How does a binder hold on to a surface where greasy side chains sit among charged ones? This site on an N-acetyltransferase from Alistipes communis mixes leucines, prolines and a tryptophan with arginines and glutamates, across helices, strands and loops. A partner has to cover the nonpolar patches without stranding the charges beside them.

The target sequence is: MLDKSLPYKSIIMRMEAAVAERLAPPAPAAGYRIRPFVPGDERHWARIETSVGEFSEEAAARAYFERVYLPEAALRCLFVVTERDEPVATATTWTEEEASLRQLQLQWVAVEPAHQGRGLGRAIATAAVRRAVRLAPGEAILLHTQTWSHRALRLYRSLGFRFCRTQTIVMRSKEGTGMKRYPNEFEEAMEVLRRTVAPAEIDEWRRTAFR

The binder is a nanobody, and it starts as: QVQLQESGGGLVQAGGSLRLSCAASERNFSQYAWGWFRQGPGKEREFAAAIVPLFDIIYYADSVKGRFTISRDNDKNTVYLQMNSLKPDDTAVYYCAAVRLSRLRNYYKAENYDYWGQGTQVTVSS

The two are predicted to dock like this:
């Protein structure tokens, strides 16, 4: 769930290609498995992303997914499913290109609230990173997040992502058909995160950040 | 650096079958997406089928689903297009195309493929 009680500050994290290439296979909890997108999963993506607060309505989430991701969804969108094949978590690997800029990204990591606390976020993020390595070997992986997702920051660090001090990121806008550029607000984000993260962790995050 | 050579085109009666082949020079076959496109008389080049061998993912244009089958032979670095129940509207030059997976965007758009064969003519008579 997004913690919208905090000031919003944009965060970019990066995983080096060598780290991504050594990432162990995902290990979802018993009763769950991971599979790629199949036709019909559009509504499950929309439900999951809306359930965690990324969209206010499932219809808007579905329209966005169909416009941006559907043509490549079988390659790039992964789900954690139950034994009955019901999707409960998702992550997407994406390559964004604009002019001369190319960014391999991890996007849209979400676990439906009723299924949180079981390691599924780590499992699906791991699967998406490993898919990214197979699709684009030798490339570093970026992600965009923000202070409202502060609970996920430890997850991303545990996979081998580190904060970036200056890197920016470009993603497809939720509004309209254009691109949205996200600034790097690292210093402001660290200050906001002092409300929810121990000082020793903040110091470690600063010390290990990419320039 | 990837060289592509199509073969197997020709003249066939409506309702007939042809199998097109695309021989590729690239040994890292699984790191590419492979597509078949076609261009009929007076028409723009259009998508027919694609395969992503690394994940066993296959795509078809609606106009060819159920009649065309894309496949591959990894040992021969060859992609095939089996065309059954051919119609006069299938008359076209058929092109094989490839792109690295790392550069793949929309698999159905010709401009997203970096390497092309010279094409092979398929003519379906009434």
């Amino acid at each position: 769930m997004l913690d919208k009680s905090l000031p919003y500050k944009s965060i970019i994290m990066r995983m080096e290609a060598a780290v991504a290439e050594r990432l162990a296979p995902p290990a979802p909890a018993a009763g769950y498995r991971i599979r790629p997108f199949v036709p019909g999963d559009e509504r499950h993506w929309a439900r999951i992303e809306t359930s965690v607060g990324e969209f206010s309505e499932e219809a808007a989430a579905r329209a966005y997914f169909e416009r941006v991701y559907l043509p490549e969804a079988a390659l790039r969108c992964l789900f954690v499913v139950t034994e009955r094949d019901e999707p409960v978590a998702t992550a997407t690997t994406w390559t964004e290109e604009e002019a001369s800029l190319r960014q391999l990204q991890l996007q849209w990591v979400a676990v439906e609230p009723a299924h949180q606390g079981r390691g599924l976020g780590r499992a699906i993020a791991t699967a998406a990173v490993r898919r990214a390595v197979r699709l684009a070997p030798g490339e570093a992986i970026l992600l965009h997040t923000q202070t409202w997702s502060h609970r996920a920051l430890r997850l991303y660090r545990s996979l081998g992502f580190r904060f970036c001090r200056t890197q920016t990121i470009v993603m497809r806008s939720k509004e309209g058909t254009g691109m949205k550029r996200y600034p790097n607000e690292f210093e402001e984000a660290m200050e906001v995160l002092r409300r929810t993260v121990a000082p020793a962790e903040i110091d470690e995050w600063r010390r290990t950040a990419f320039r | 650096q990837v060289q592509l050579q199509e073969s197997g085109g020709g003249l066939v009666q409506a309702g007939g079958s042809l199998r097109l082949s695309c021989a590729a020079s690239e040994r890292n076959f699984s790191q590419y997406a492979w597509g078949w496109f076609r261009q009929g008389p007076g028409k723009e080049r259009e998508f027919a089928a694609a395969i992503v061998p690394l994940f066993d993912i296959i795509y078809y244009a609606d106009s060819v689903k159920g009649r065309f089958t894309i496949s591959r032979d990894n040992d021969k670095n060859t992609v095939y297009l089996q065309m059954n129940s051919l119609k006069p509207d299938d008359t076209a030059v058929y092109y094989c195309a490839a792109v690295r997976l790392s550069r793949l965007r929309n698999y159905y758009k010709a401009e997203n493929y970096d390497y092309w064969g010279q094409g092979t003519q398929v003519t379906v008579s009434s």

Numbering runs sequentially along each chain, not by an antibody scheme. Every structure and binding verdict here is computed, and none is measured.

At the start, the binder's CDR2 loop rests Leu54, Phe55 and Ile57 on the target around Leu75 and Arg134, while CDR3 reaches from the target's Leu135 to its Pro71. Mutations always refer to the binder. Each candidate is built on the current lead, the best design so far, and compared with it.

Does predicted binding go down after Leu101Phe/Ser102Gly/Tyr108Phe? Yes, steeply, and the starting design stays. In CDR3, Leu101 lies against the target's Leu135, Ser102 makes backbone hydrogen bonds with the target's Arg102 and Leu135, and Tyr108 covers its Pro71. The candidate has no reliable pose. Extra bulk and a flexible glycine may unsettle the loop, but the three effects cannot be separated.

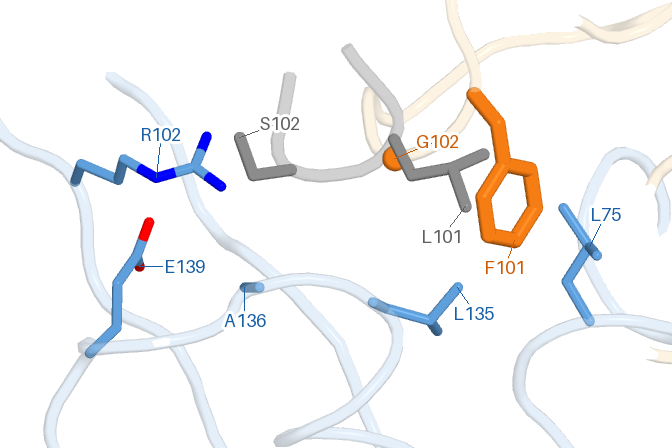
Ser102Gly and Leu101Phe near the target's Arg102, Leu135 and Ala136, with old side chains gray, new ones orange and target residues blue. Throughout, dashed lines are the polar contacts of just the one model drawn; the text goes by what most predictions agree on, which may be fewer bonds.

Would you expect Ser102Leu/Leu104Glu/Asn106Met to destabilise the complex? Yes, the prediction is much poorer. Besides changing Ser102, this candidate puts a charge on Leu104, whose backbone bonds to the target's Arg76, and replaces Asn106, which grazes the target's Pro71 and Glu72. Repulsion from Glu72 is conceivable, but no trustworthy pose emerges to check it.

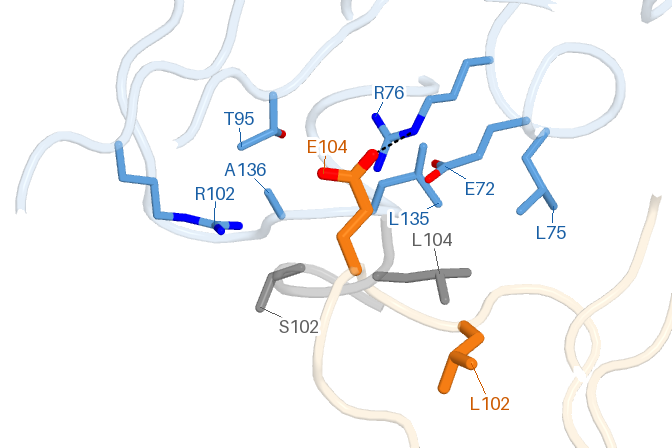
Leu104Glu and Ser102Leu with the target's Glu72, Arg76, Arg102 and Leu135.

How does Leu54Ile/Ile57Pro/Tyr108Pro compare with the current lead in predicted affinity? It falls far short. All three original residues supply packing: Leu54 on the target's Arg134, Ile57 on its Ala74 and Leu75, and Tyr108 on its Pro71. The candidate cannot be placed with confidence. Proline restricts the backbone, so adding two may distort the loops.

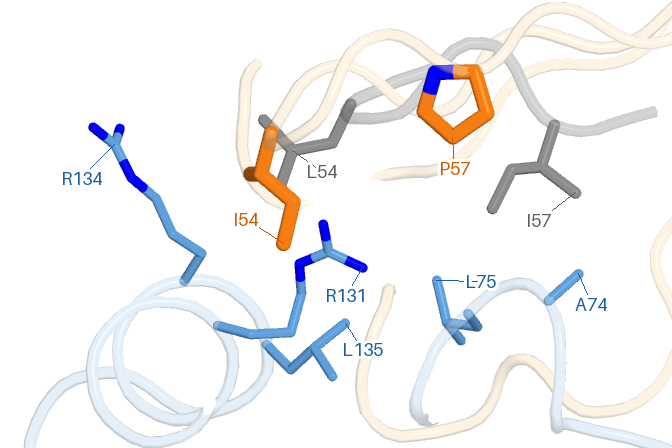
Leu54Ile and Ile57Pro beside the target's Ala74, Leu75 and Arg134.

Would Ser102Leu alone strengthen the modelled grip? Yes, and it becomes the current lead. The serine's backbone bonds give way to one with the target's Thr95, and the leucine packs against the target's Arg102 and Ala136. The binder's Leu104 loses its bond to Arg76, but Leu101 reaches the target's Leu75, and Gln31 in CDR1 engages the target's Arg134 and Pro137. A larger nonpolar side chain seems to fill this spot better, so the earlier triple mutant containing it probably suffered from its companions.

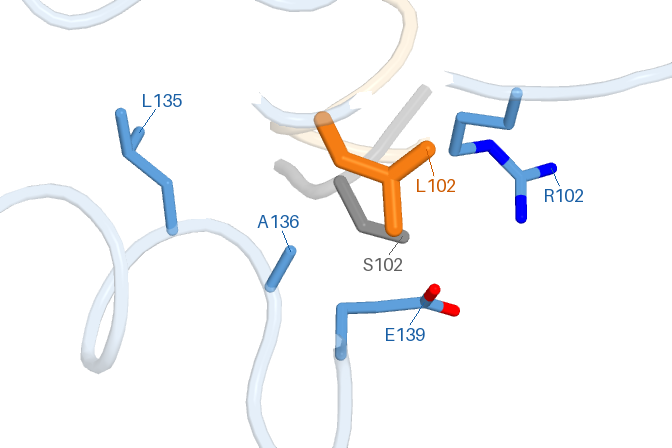
Ser102Leu among the target's Arg102, Leu135, Ala136 and Glu139.

Phe55Trp/Leu104Phe/Asn106Arg: keep or toss? Toss, since predicted binding worsens sharply. Phe55 nestles among the target's Leu75, Arg131, Arg134 and Leu135, while Leu104 now packs against the target's Glu72 and the backbone of Asn106 bonds to it. All three replacements are larger, so crowding is plausible, though the model settles on no dependable arrangement.

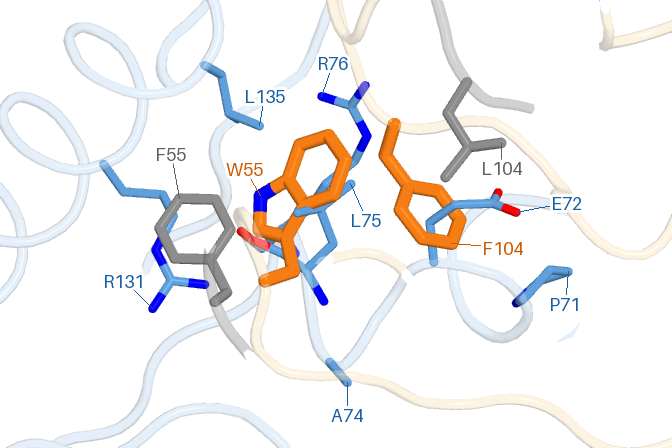
Phe55Trp and Leu104Phe, laid onto the earlier design's pose, near the target's Glu72, Leu75, Arg131 and Leu135.

Is computed binding lower after Gln31Leu/Leu104Pro/Glu111Asn? Yes, much lower. Leu31 gives up the glutamine's hydrogen bond to the target's Arg134 backbone and its packing on Pro137. Pro104 extends from the target's Glu72 to Arg76, Trp94 and Thr95, while the binder's Arg105 lets go of those last two. Position 111 makes no lasting contact either way. These mixed changes do not readily explain so large a fall.

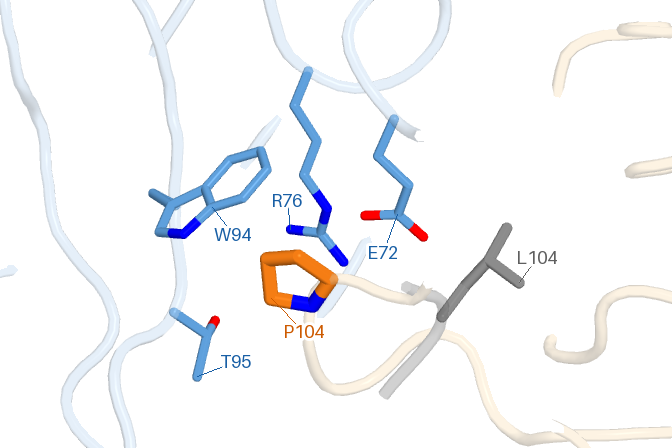
Leu104Pro, with the old binder laid onto the new pose, beside the target's Glu72, Arg76, Trp94 and Thr95.

Should Gln31Leu/Leu102Gly/Leu104Ala make the complex less stable? Yes, the model expects a large loss and offers no convincing pose. Glycine removes the side chain that packs on the target's Arg102 and Ala136, alanine shortens the one touching its Glu72, and Leu31 cannot form the glutamine's bond. Losing Leu102 is a reasonable suspect, given what it brought on its own.

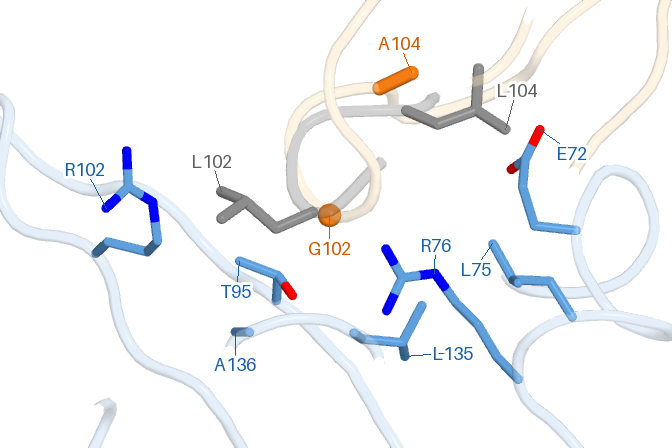
Leu102Gly and Leu104Ala, laid onto the earlier design's pose, near the target's Glu72, Arg102 and Ala136.

Where does Ser30Arg/Gln31Leu/Asn106Pro stand against the current lead? Far below it in predicted affinity. Neither CDR1 replacement holds the target, and Pro106 only brushes the target's Glu72. Proline has no backbone NH, which may explain the loss of Asn106's bond there. Further along CDR3, Leu101 leaves the target's Leu75 and Leu102 loses its bond to Thr95.

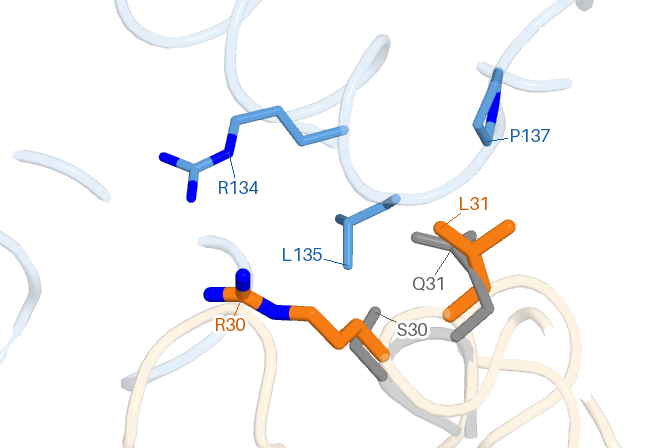
Gln31Leu and Ser30Arg with the target's Arg134, Leu135 and Pro137.

Would Ala33Lys/Leu104Pro/Tyr108Asp tighten the grip? Yes, binding is predicted to strengthen, and all three are carried forward. In CDR1, Lys33 forms a salt bridge with the target's Glu72, where alanine had no steady contact. Pro104 sits against the target's Glu72, Arg76, Trp94 and Thr95, and the backbones of the binder's Leu101 and Arg103 bond to Arg76. Asp108 abandons the target's Pro71. Pro104 made the same contacts in a much poorer candidate, so its neighbours evidently matter, and the credit belongs to the set.

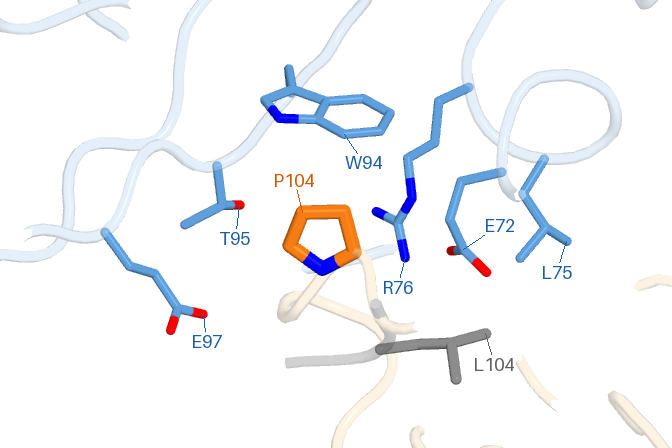
Leu104Pro against the target's Glu72, Arg76, Trp94 and Thr95.

Keep or toss Phe55His/Leu101His/Arg103His? Toss, as modelled binding deteriorates badly and the pose becomes uncertain. Phe55 and Leu101 both cover the target's Leu135, and Arg103 pairs with its Glu97. Histidine is more polar than the first two and usually uncharged, so it is probably a poor substitute in both roles.

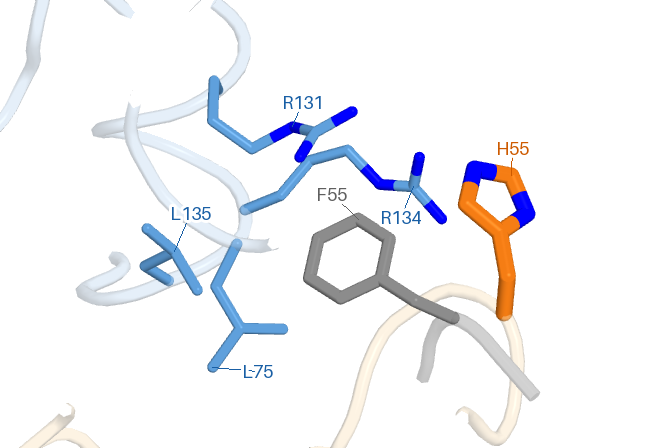
Phe55His, laid onto the earlier design's pose, among the target's Leu75, Arg131, Arg134 and Leu135.

Does predicted binding drop when Pro104Leu restores the original residue? Yes, so proline stays. Leucine still touches the target's Glu72, Arg76 and Trp94, but misses Thr95. The binder's Leu102 also stops packing on Thr95, and Arg103 loses its backbone bond to Arg76. This single change suggests that the longer side chain keeps the loop from seating closely.

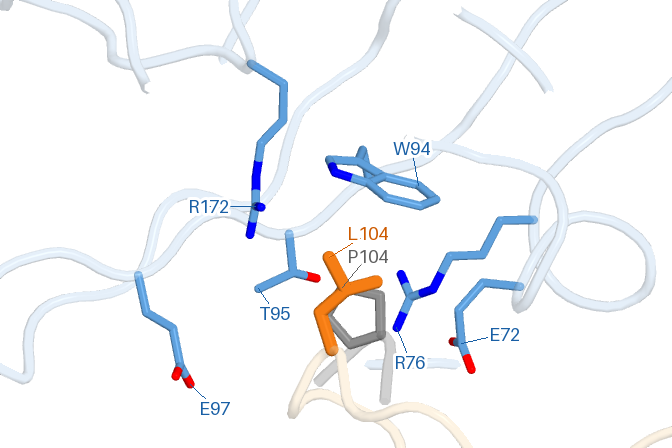
Pro104Leu near the target's Glu72, Arg76, Trp94 and Thr95.

Would you expect Leu101Phe to destabilise the complex? Yes, the computed penalty is large. Phenylalanine keeps both the backbone bond to the target's Arg76 and the packing on its Leu135. The losses lie elsewhere: Gln31 releases the target's Arg134 and Pro137, and Leu102 no longer packs on Thr95. The ring probably nudges the binder out of position, a reminder to look beyond the mutated residue.

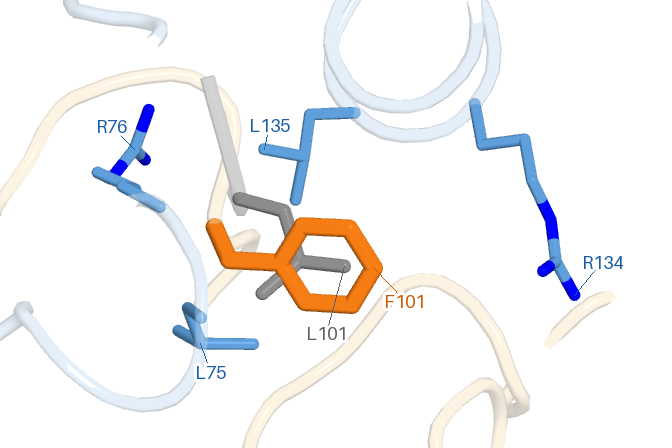
Leu101Phe beside the target's Leu75, Arg76, Arg134 and Leu135.

How does Arg103Glu/Pro104Val/Arg105Lys measure up to the current lead? It falls short in predicted affinity. Both of the binder's arginines form salt bridges with the target's Glu97. Glu103 finds a new partner in the target's Arg102 but puts a negative charge beside Glu97, which Lys105 hardly reaches. Val104 keeps the proline's contacts, so the lost charge pairing is the likelier cause.

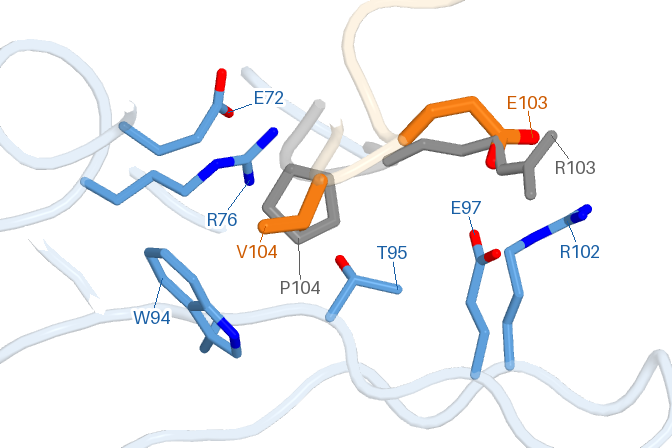
Pro104Val and Arg103Glu with the target's Arg76, Trp94, Glu97 and Arg102.

Would Gln31Leu by itself improve the hold? No, predicted binding stays roughly where it was, and the current lead is unchanged. Leucine loses the hydrogen bond to the target's Arg134 backbone but still packs on Pro137. That bond appears dispensable here, which makes this mutation an unlikely sole cause of the earlier losses.

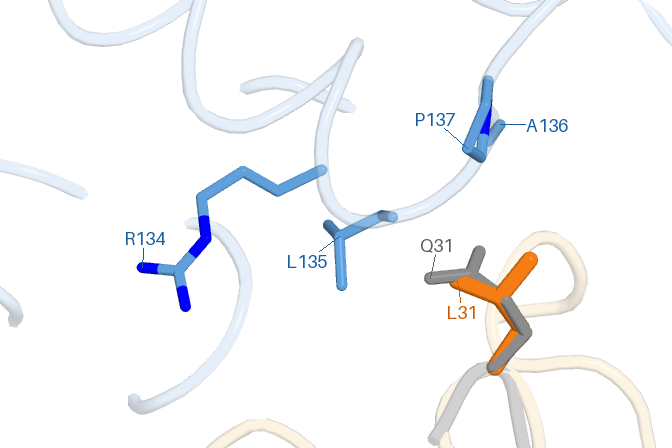
Gln31Leu next to the target's Arg134 and Pro137.

Gln31Leu/Pro53Thr/Asn106Tyr: keep or toss? Keep, because predicted binding improves, and this becomes the current lead. Leu31 again rests on the target's Pro137, position 53 in CDR2 has no steady contact before or after, and Tyr106 takes over the asparagine's packing on the target's Pro71. The binder's Ile57 slips off Leu75. Aromatic rings stack well on proline, and Thr53 may relax CDR2, but the contacts do not reveal what drives the gain.

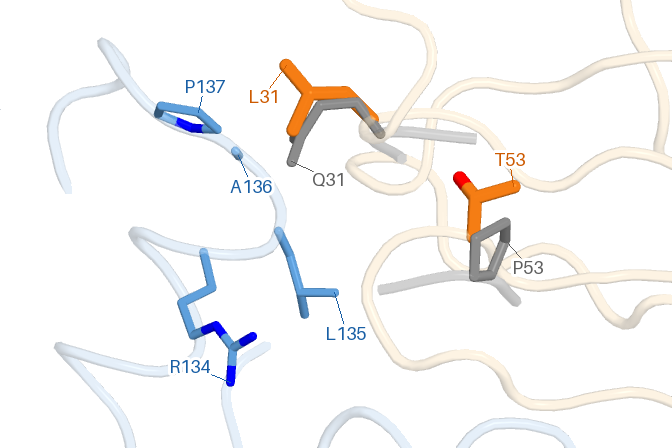
Gln31Leu and Pro53Thr, with the target's Arg134, Leu135 and Pro137.

Does Phe55Arg/Leu102Gln/Tyr106Arg lower the computed binding? Yes, by a wide margin. Arg55 trades the phenylalanine's cluster of contacts for the target's Pro36 and Ala74 backbone, and lands near the like-charged Arg131. Gln102 gains a hydrogen bond to the target's Glu139 but stops packing on the target's Thr95 and Leu104. Arg106 scarcely meets Pro71. The new polar bonds apparently cannot repay the lost nonpolar packing.

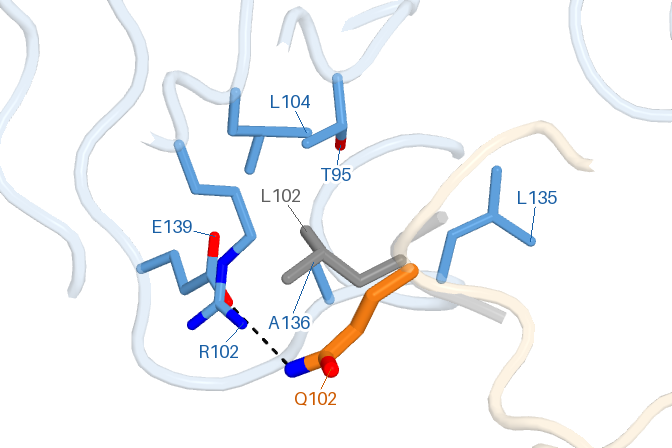
Leu102Gln among the target's Thr95, Leu104, Ala136 and Glu139.

Is Pro104Ala likely to destabilise the complex? No, predicted stability stays about the same, and proline is retained. Alanine keeps the target's Arg76 and Trp94 while losing Glu72 and Thr95, and the binder's Tyr106 gains hydrogen bonds to the backbone of the target's Arg67 and Val68. Since alanine serves and leucine does worse, compactness probably matters more than the proline ring.

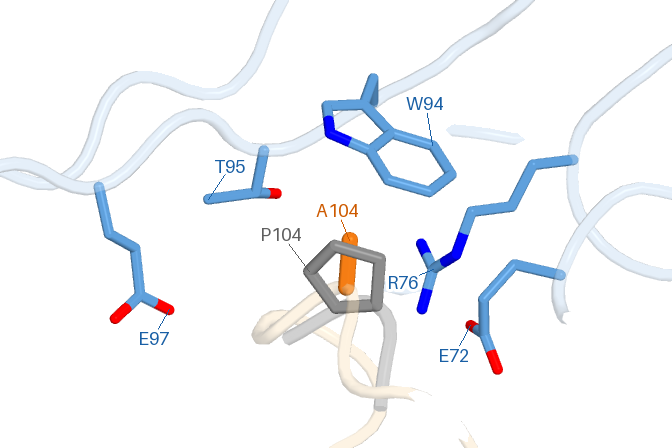
Pro104Ala beside the target's Glu72, Arg76, Trp94 and Thr95.

The best design overall carries Gln31Leu/Ala33Lys/Pro53Thr/Ser102Leu/Leu104Pro/Asn106Tyr/Tyr108Asp. It is predicted to bind far better than the start, with a confidently modelled interface.

Its sequence is: QVQLQESGGGLVQAGGSLRLSCAASERNFSLYKWGWFRQGPGKEREFAAAIVTLFDIIYYADSVKGRFTISRDNDKNTVYLQMNSLKPDDTAVYYCAAVRLLRPRYYDKAENYDYWGQGTQVTVSS

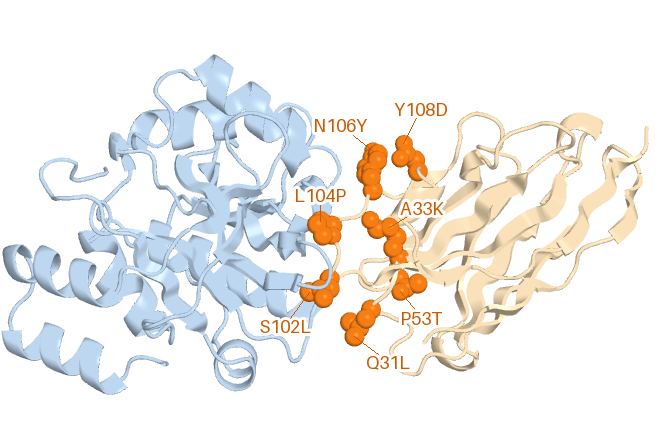
The whole final complex, with the target pale blue, the binder pale orange and side chains that differ from the start as orange spheres.

So what does this target want? The predictions favor a closely fitted CDR3: leucine at 101 against the target's Leu135, leucine at 102 against its Thr95, Leu104 and Ala136, and a compact proline or alanine at 104 against its Arg76 and Trp94. The backbone of that loop bonds to Arg76 and Thr95. These side-chain preferences have the firmest support, because single mutations test them.

With less certainty, the predictions favor Phe55 in the patch around the target's Leu75 and Leu135, Tyr106 on its Pro71, and positive charges facing its glutamates: Lys33 for Glu72, and Arg103 and Arg105 for Glu97. Position 31 accepts glutamine or leucine. They disfavor phenylalanine at 101 and leucine at 104 and, judging from combined mutations only, glycine at 102, polar replacements for the nonpolar anchors, and a negative charge beside the target's Glu97.